Substitutions in a helical minibinder against a GNAT acetyltransferase

A phenylalanine on a strand of the target, a GNAT family acetyltransferase, offered a broad aromatic surface at the heart of this binding site. Around it lay a helix bearing valines and charged residues, along with several loops. The binder was a 72-residue helical miniprotein. All structures and binding effects described here were computed rather than measured, and they may be mistaken.

Target sequence: MQIKQATSADLETVCQFYQEVCAQQQGDEYGADWHWGVYPNRDLLADRIDNGMVVEGLVNGQVATVGILTTGEDPNYRQVSWAIAAPEQQITVLHLFAVSKNFRGQGLAKQMLQKLFEFAKNKGYAVMHLDVMTGNVPAERAYVKSGFRFAGEVVLHYEDIGDTSAHMYERKL

Starting binder sequence: DNTILNDVLNEYMPKVLKLFNYPELKDFFRRAFDRYGELVAAGADPNDPEDAKELRAKMKETIEKIIEEKLQ

Computed backbone of the complex, before any changes:
């Protein structure tokens, strides 16, 4: 699997990836509560391409997996008592991490996480933060197997979708 | 600062995530957090080194008991 950082030329492909992921989650008992057009949406993805880091994992020229990295602590994450201390500019948050259902069962989630750690480390980040909605046991297992450590259970507040209970994870890079 | 509870939870996390389905995992975290809260409410001070050592030991015992119940 090869990784690349998306540019504005990739926006349509990235949108199509998340549209498919959102449709697949409607059939999943344990899926993230993502709704295409609300979260994520085209304007958000365009902004993350321009101002963040949208990282694609490619298999045979097809986008199999995407992870989105942002710089600095997420405001919702400031209530967490993180064990790994880092300057704000050395914190990256992983958002919207997904593997296409068409590519499941090939170990791509683990492989992509390793490549994201390497990518972030090469960019000068010291720690990666993320959240997992409570009940997504397969995701928690994948993160723990990849070296993430549990940092707390919190309620995250989102204007568009309300309050969400989540498990918080951190990993040294 | 909940570092003590999180450290203990992380020692068992790979095993717990393998053994428990979602309802069981939710119950596991509730029981662990409730027990930790009871100990602190009863006077244990997480910032005191001797209390911290005892909190860690009691939380390990609690978590291992919950795991043992699942394995039986």
């Amino acid at each position: 699997m090869q990784i690349k950082q998306a540019t504005s030329a990739d926006l349509e492909t990235v949108c199509q990836f998340y549209q498919e992921v959102c449709a697949q989650q409607q059939g999943d008992e344990y899926g993230a509560d993502w709704h295409w057009g609300v979260y994520p949406n085209r304007d958000l993805l365009a902004d993350r391409i321009d101002n963040g880091m949208v990282v694609e994992g490619l298999v045979n020229g097809q986008v199999a997996t995407v992870g989105i990295l942002t710089t600095g602590e997420d405001p919702n994450y400031r209530q967490v008592s993180w064990a790994i201390a880092a300057p704000e500019q050395q914190i990256t948050v992983l958002h919207l991490f997904a593997v296409s259902k068409n590519f499941r069962g090939q170990g791509l989630a683990k492989q992509m996480l390793q490549k994201l750690f390497e990518f972030a480390k090469n960019k000068g980040y010291a720690v990666m933060h993320l959240d997992v909605m409570t009940g997504n046991v397969p995701a928690e297992r994948a993160y723990v197997k990849s070296g993430f450590r549990f940092a707390g259970e919190v309620v995250l507040h989102y204007e568009d979708i309300g309050d969400t209970s989540a498990h918080m994870y951190e990993r040294k890079l | 600062d909940n570092t003590i509870l999180n450290d203990v939870l992380n020692e068992y996390m790979p095993k717990v995530l393998k053994l428990f389905n979602y309802p069981e995992l939710k119950d596991f975290f509730r029981r662990a957090f409730d027990r930790y809260g009871e100990l602190v409410a009863a006077g244990a001070d997480p910032n005191d080194p001797e209390d911290a050592k005892e909190l860690r030991a009691k939380m390990k015992e609690t978590i291992e008991k919950i795991i043992e119940e699942k394995l039986q």

That phenylalanine was F150. At the start it was surrounded by N6, L9, N10 and M13 from the binder's first helix, and F29 and F33 from its second. N6 and N10 also hydrogen bonded to the target backbone, at A151 and F150 respectively. Binder D7 formed a salt bridge with target R149, P14 and L17 leaned on the target helix, and Y22 reached a target loop. Each candidate was made from the best design so far, the incumbent, and compared with it.

The first candidate combined N2H, in the binder's opening loop, with M13I, in the first helix, and was predicted to be beneficial. Position 2 only grazed target S81 either way. I13 kept the methionine's contact with target F150 but lost V144, while binder L25 settled against target V137. The less flexible isoleucine may have suited the aromatic surface, though neither substitution was tested alone. Both entered the incumbent.

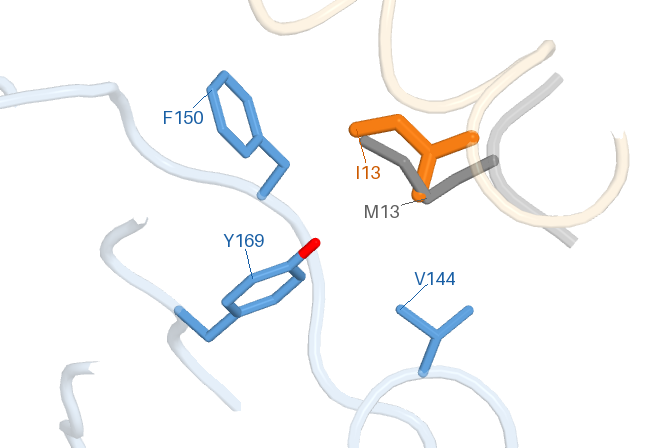
M13I is shown with target V144, F150 and Y169, with the old side chain gray, the new one orange and target residues blue. Dashes in these pictures mark polar contacts in a single prediction; the discussion ignores those that don't recur across predictions.

Y22P, at the start of the second helix, was expected to enhance affinity and was carried forward. The tyrosine had hydrogen bonded to target T134 and rested against T134 and G135. Proline gave up T134 but nestled among target Y30, G135 and V137. Its compact ring, well tolerated where a helix begins, perhaps fitted these loops better, even though binder P14 and L25 loosened their contacts.

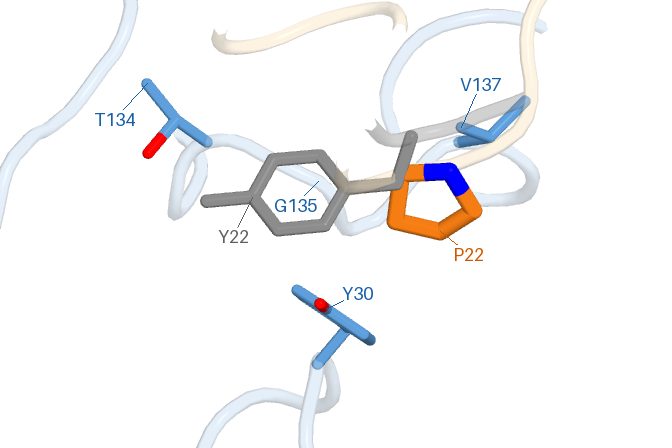
Y22P is shown with target Y30, T134, G135 and V137.

With D1S, at the binder's N terminus, predicted affinity decreased. The aspartate had brushed target S81, and serine made no lasting contact. So marginal a change hardly explained the result, and D1 stayed.

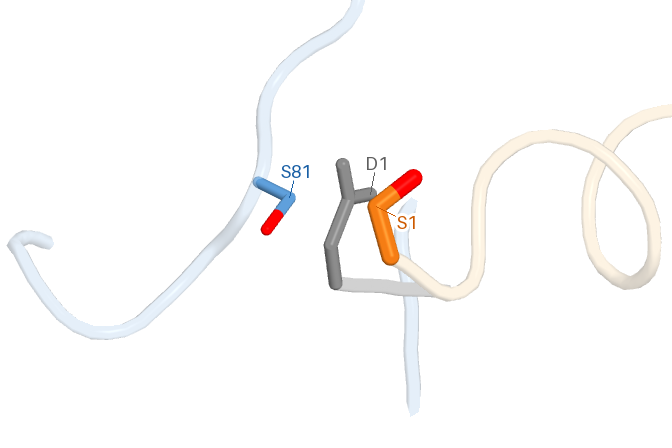
D1S is shown with target S81.

P22A and P23K in the second helix, together with E68A in the third, were predicted to be neutral and were not adopted. A22 retained target G135 but lost Y30 and V137, and K23 lost the proline's contact with Y30. Position 68 did not engage the target, while binder P14 regained target V144. The proline contacts thus appeared dispensable, although opposing effects could have cancelled.

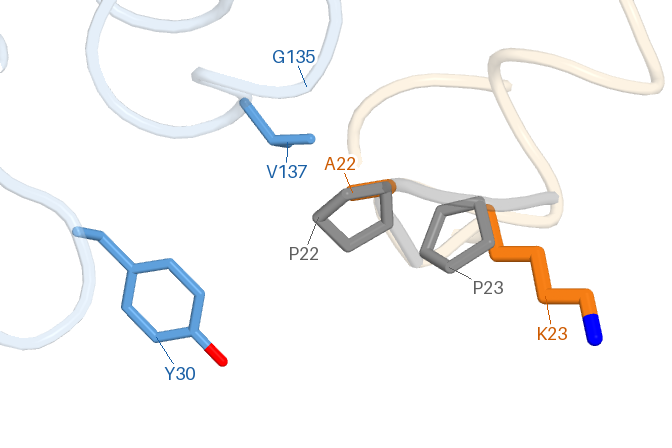
P22A and P23K are shown with target Y30, G135 and V137.

Pairing L17A in the first helix with L25V in the second was expected to reduce affinity sharply. L17 had lain across target E140, R141 and V144, and L25 had skimmed V137 and E140. With both side chains shortened, the binder could not be placed reliably on the target. Lost nonpolar surface was a plausible cause, but the two effects could not be separated. The incumbent stood.

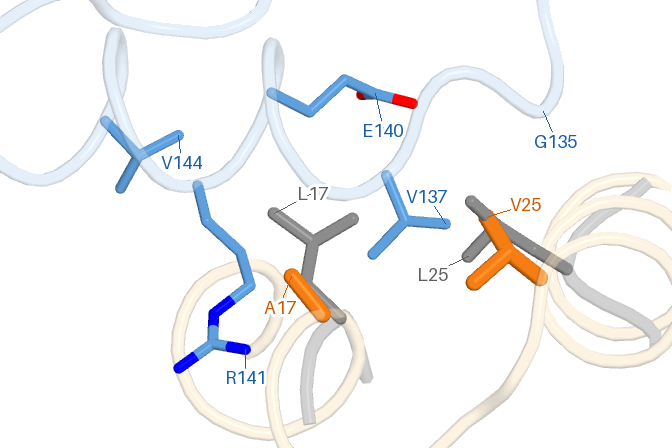
L17A and L25V are shown with target G135, V137, E140, R141 and V144.

The next candidate carried T3I and L17H in the first helix and P22F in the second, and was predicted to be deleterious. I3 pressed more closely on target S81. H17 kept target E140 and R141 but lost V144, and F22 exchanged Y30 and V137 for T134 while keeping G135. The salt bridge from binder D7 to target R149 returned, whereas binder F33 lost target E153. A polar histidine may have been a poor partner for valine, though any of the three could have been responsible. None was kept.

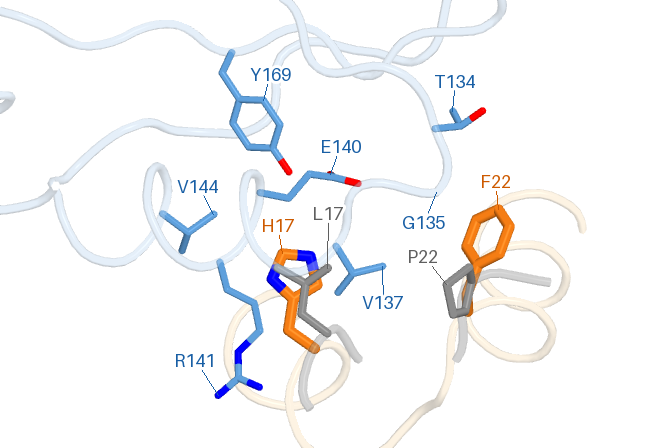
L17H and P22F are shown with target T134, G135, V137, E140, R141, V144 and Y169.

P14E, in the first helix, left predicted affinity essentially unchanged. Glutamate lay against target V144, which proline had by then only grazed, but binder I13 lost target F150. The gain and loss may have balanced, and the incumbent retained P14.

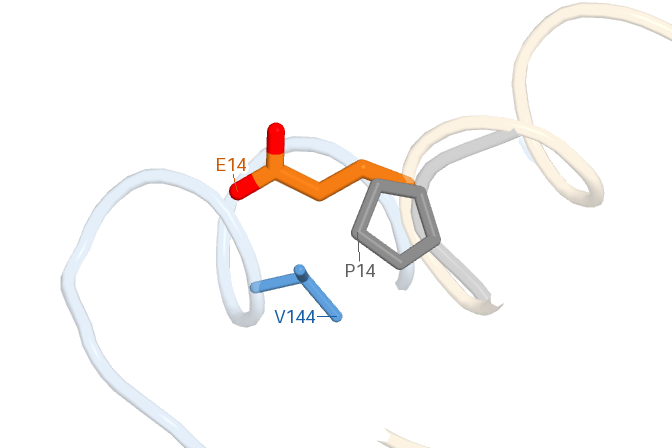
P14E is shown with target V144.

L17N on its own caused a large decrease in predicted affinity and was discarded. Where leucine had covered target E140, R141 and V144, asparagine yielded no dependable binding arrangement. The two side chains are similar in size, but an amide is costly to bury without hydrogen-bond partners. Together with the alanine and histidine candidates, this suggested that position 17 needed a sizeable hydrophobic side chain.

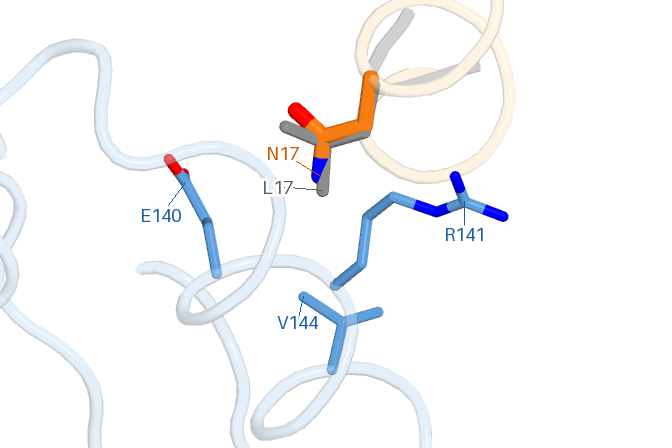
L17N is shown with target E140, R141 and V144.

N6Q, early in the first helix, was predicted to be strongly deleterious. Asparagine had rested on target F150 while hydrogen bonding to the backbone of A151. Glutamine kept a bond to A151, leaned on that residue and added a bond to the backbone of target S81, but it left F150. The extra methylene probably disturbed a fit that depended on length, and the added hydrogen bond did not compensate. N6 remained.

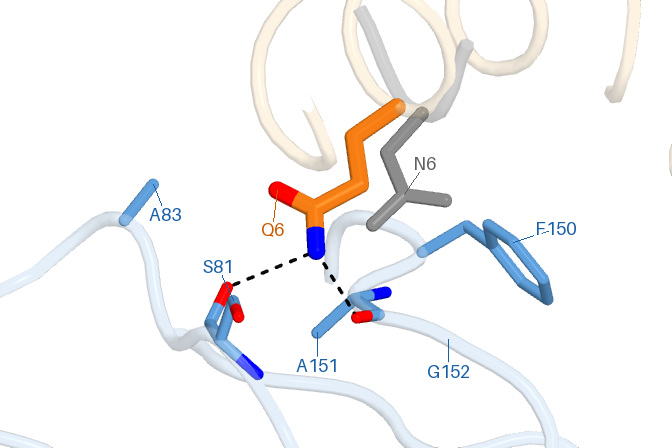
N6Q is shown with target S81, A83, F150, A151 and G152.

For L25Y, in the second helix, predicted affinity increased. Leucine had only skimmed target V137 and E140, whereas tyrosine sat against both, reached H167 and hydrogen bonded to E140. Binder L17 also gained target V137, and binder K26 gained G135. The larger ring apparently filled unused space while its hydroxyl found a carboxylate partner. This candidate became the incumbent.

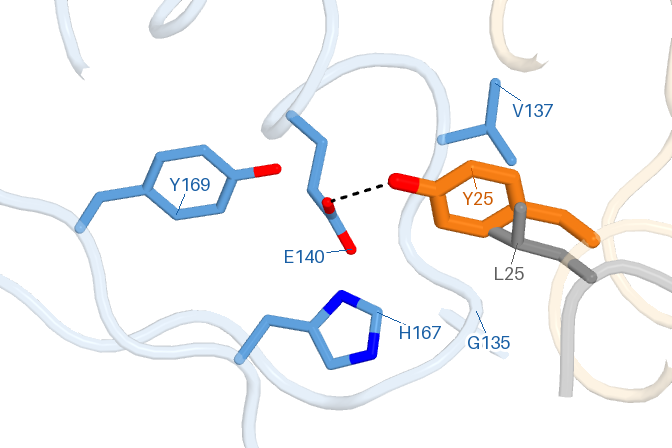
L25Y is shown with target G135, V137, E140, H167 and Y169.

L9I, in the first helix, was expected to reduce affinity and was set aside. Both isomers contacted target F150, and binder I13 even gained target V144 and Y169, so the contacts did not account for the decline. Isoleucine branches closer to the backbone, which may have suited this helical position less well.

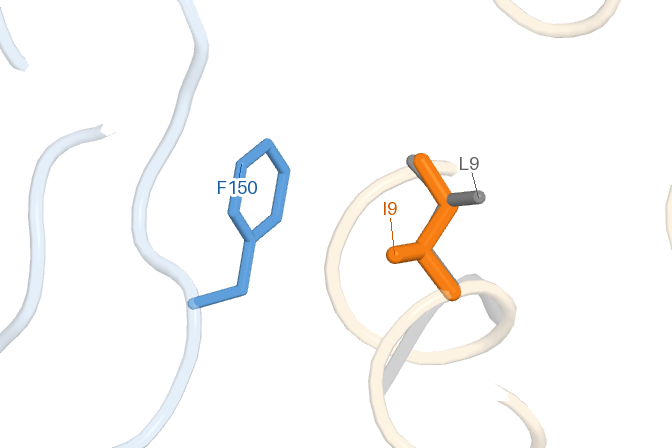
L9I is shown with target F150.

Predicted affinity decreased with K26L, in the second helix. Lysine had stretched along target Y30, T134 and G135, while leucine reached only T134 and G135. A long, flexible chain with a charged tip perhaps matched this partly polar loop surface better than a shorter, branched one. K26 was retained.

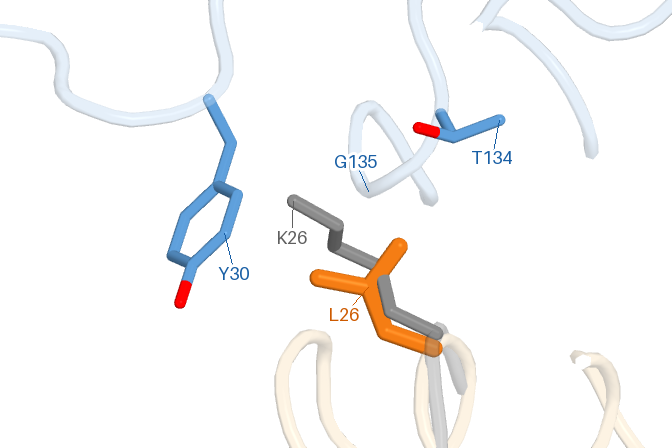
K26L is shown with target Y30, T134 and G135.

A candidate joining D1T at the terminus with F29Q and F33H in the second helix was predicted to be highly deleterious. T1 lost the faint contact with target S81. Q29 still met target F150 and H167, but H33 no longer engaged F150 or E153, and binder P23 and K26 lost contacts with the target loops. Polar replacements for the phenylalanines probably weakened the hydrophobic cluster, although no substitution was isolated. The incumbent was unchanged.

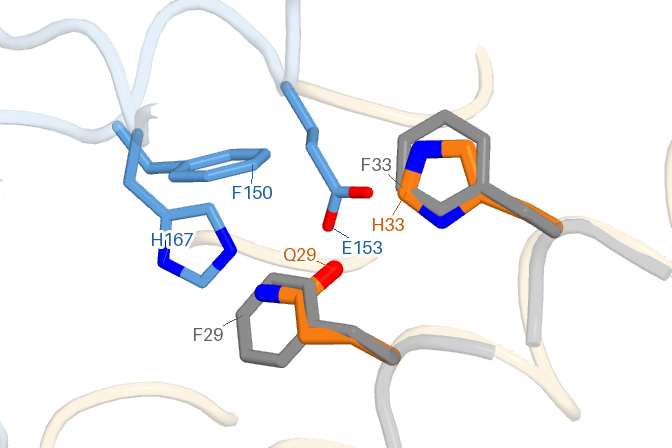
F29Q and F33H are shown with target F150, E153 and H167.

D7E in the first helix, F20M in the following loop and D51H in the third helix were together expected to enhance affinity, and all were carried forward. Positions 7 and 51 had no persistent target contact before or after, and methionine, like phenylalanine, merely brushed target V137. Binder L17 lost its packing against target R141. These contacts left the improvement unexplained, and no single substitution could be credited.

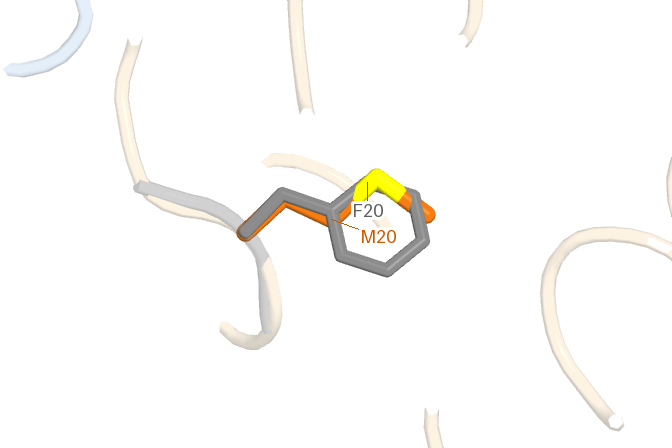
F20M is shown with no target residue close enough to be drawn.

M20Q, in that same loop, was predicted to be deleterious. Glutamine lightly touched target R141 as well as V137, and the first helix rearranged its contacts. Binder N6, I13 and L17 gained target A151, V144 and R141 respectively, while I13 lost F150, P14 lost V144 and L17 lost V137. A nonpolar residue at position 20 may have helped seat that helix, and M20 stayed.

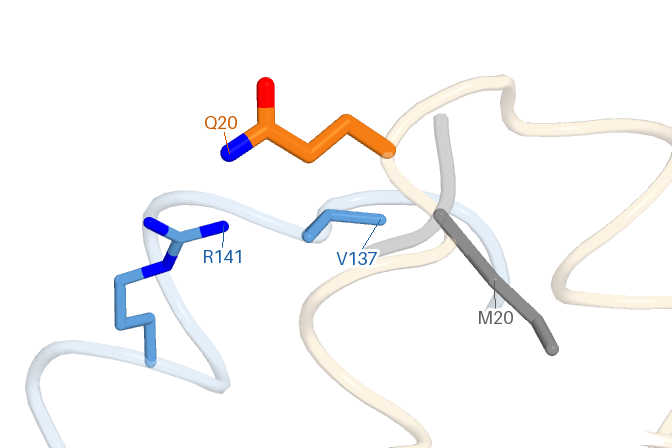
M20Q is shown with target V137 and R141.

Combining D1L at the terminus with P23F and F29V in the second helix produced a steep decrease in predicted affinity. L1 grazed target S81 as aspartate had. F23 lost target Y30, and V29 kept H167 but no longer reached F150. Since lysine at position 23 had also lost Y30 in a neutral candidate, the smaller side chain at 29 was a likely contributor, though it was not tested alone. None was adopted.

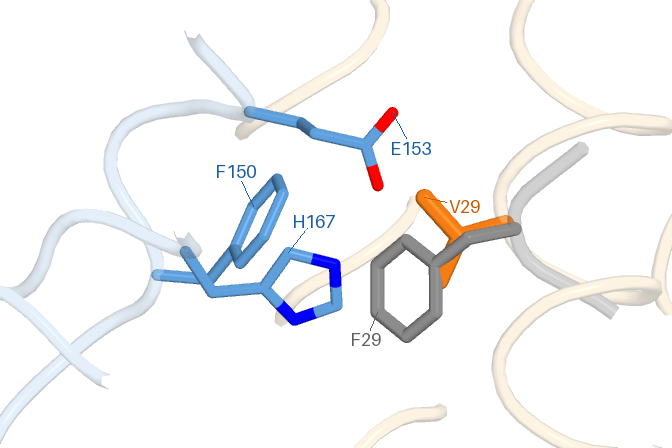
F29V is shown with target F150, E153 and H167.

The best design overall therefore carried N2H, D7E, M13I, F20M, Y22P, L25Y and D51H. Its predicted affinity was far greater than that of the starting binder, and its interface was modelled with confidence.

Final binder sequence: DHTILNEVLNEYIPKVLKLMNPPEYKDFFRRAFDRYGELVAAGADPNDPEHAKELRAKMKETIEKIIEEKLQ

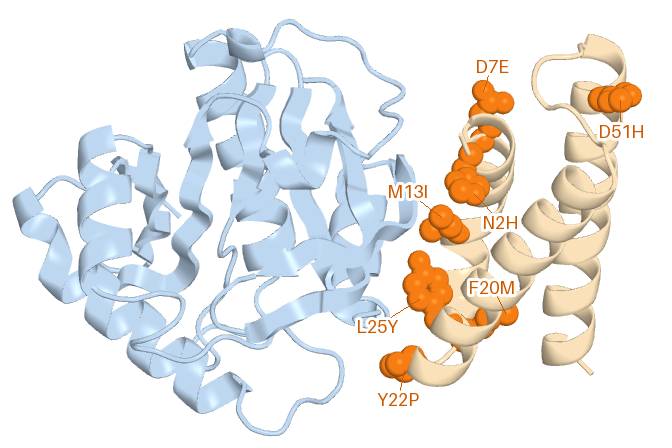
The final complex is shown with the target pale blue, the binder pale orange and side chains that differ from the start as orange spheres.

The predictions favored a binder that enclosed target F150 with hydrophobic side chains: leucine at 9, isoleucine at 13 and phenylalanines at 29 and 33. Beside them, binder N6 and N10 hydrogen bonded to the target strand's backbone, although N10 was never varied. Against the target helix, the preferred residues were leucine at 17 and a tyrosine at 25 that could bond to target E140. The target loops around Y30 and G135 were best served by a compact residue at 22 and a long lysine at 26, with a nonpolar residue nearby at 20.

The predictions argued against lengthening N6, replacing L9 with isoleucine, removing the terminal aspartate, or placing a polar side chain at 17 or 20. On the evidence of combined substitutions only, they also disfavored shrinking L17 or F29 and making the phenylalanine pair polar. Additional contacts alone did not ensure higher predicted affinity, and the shape and chemistry of each side chain appeared to matter more.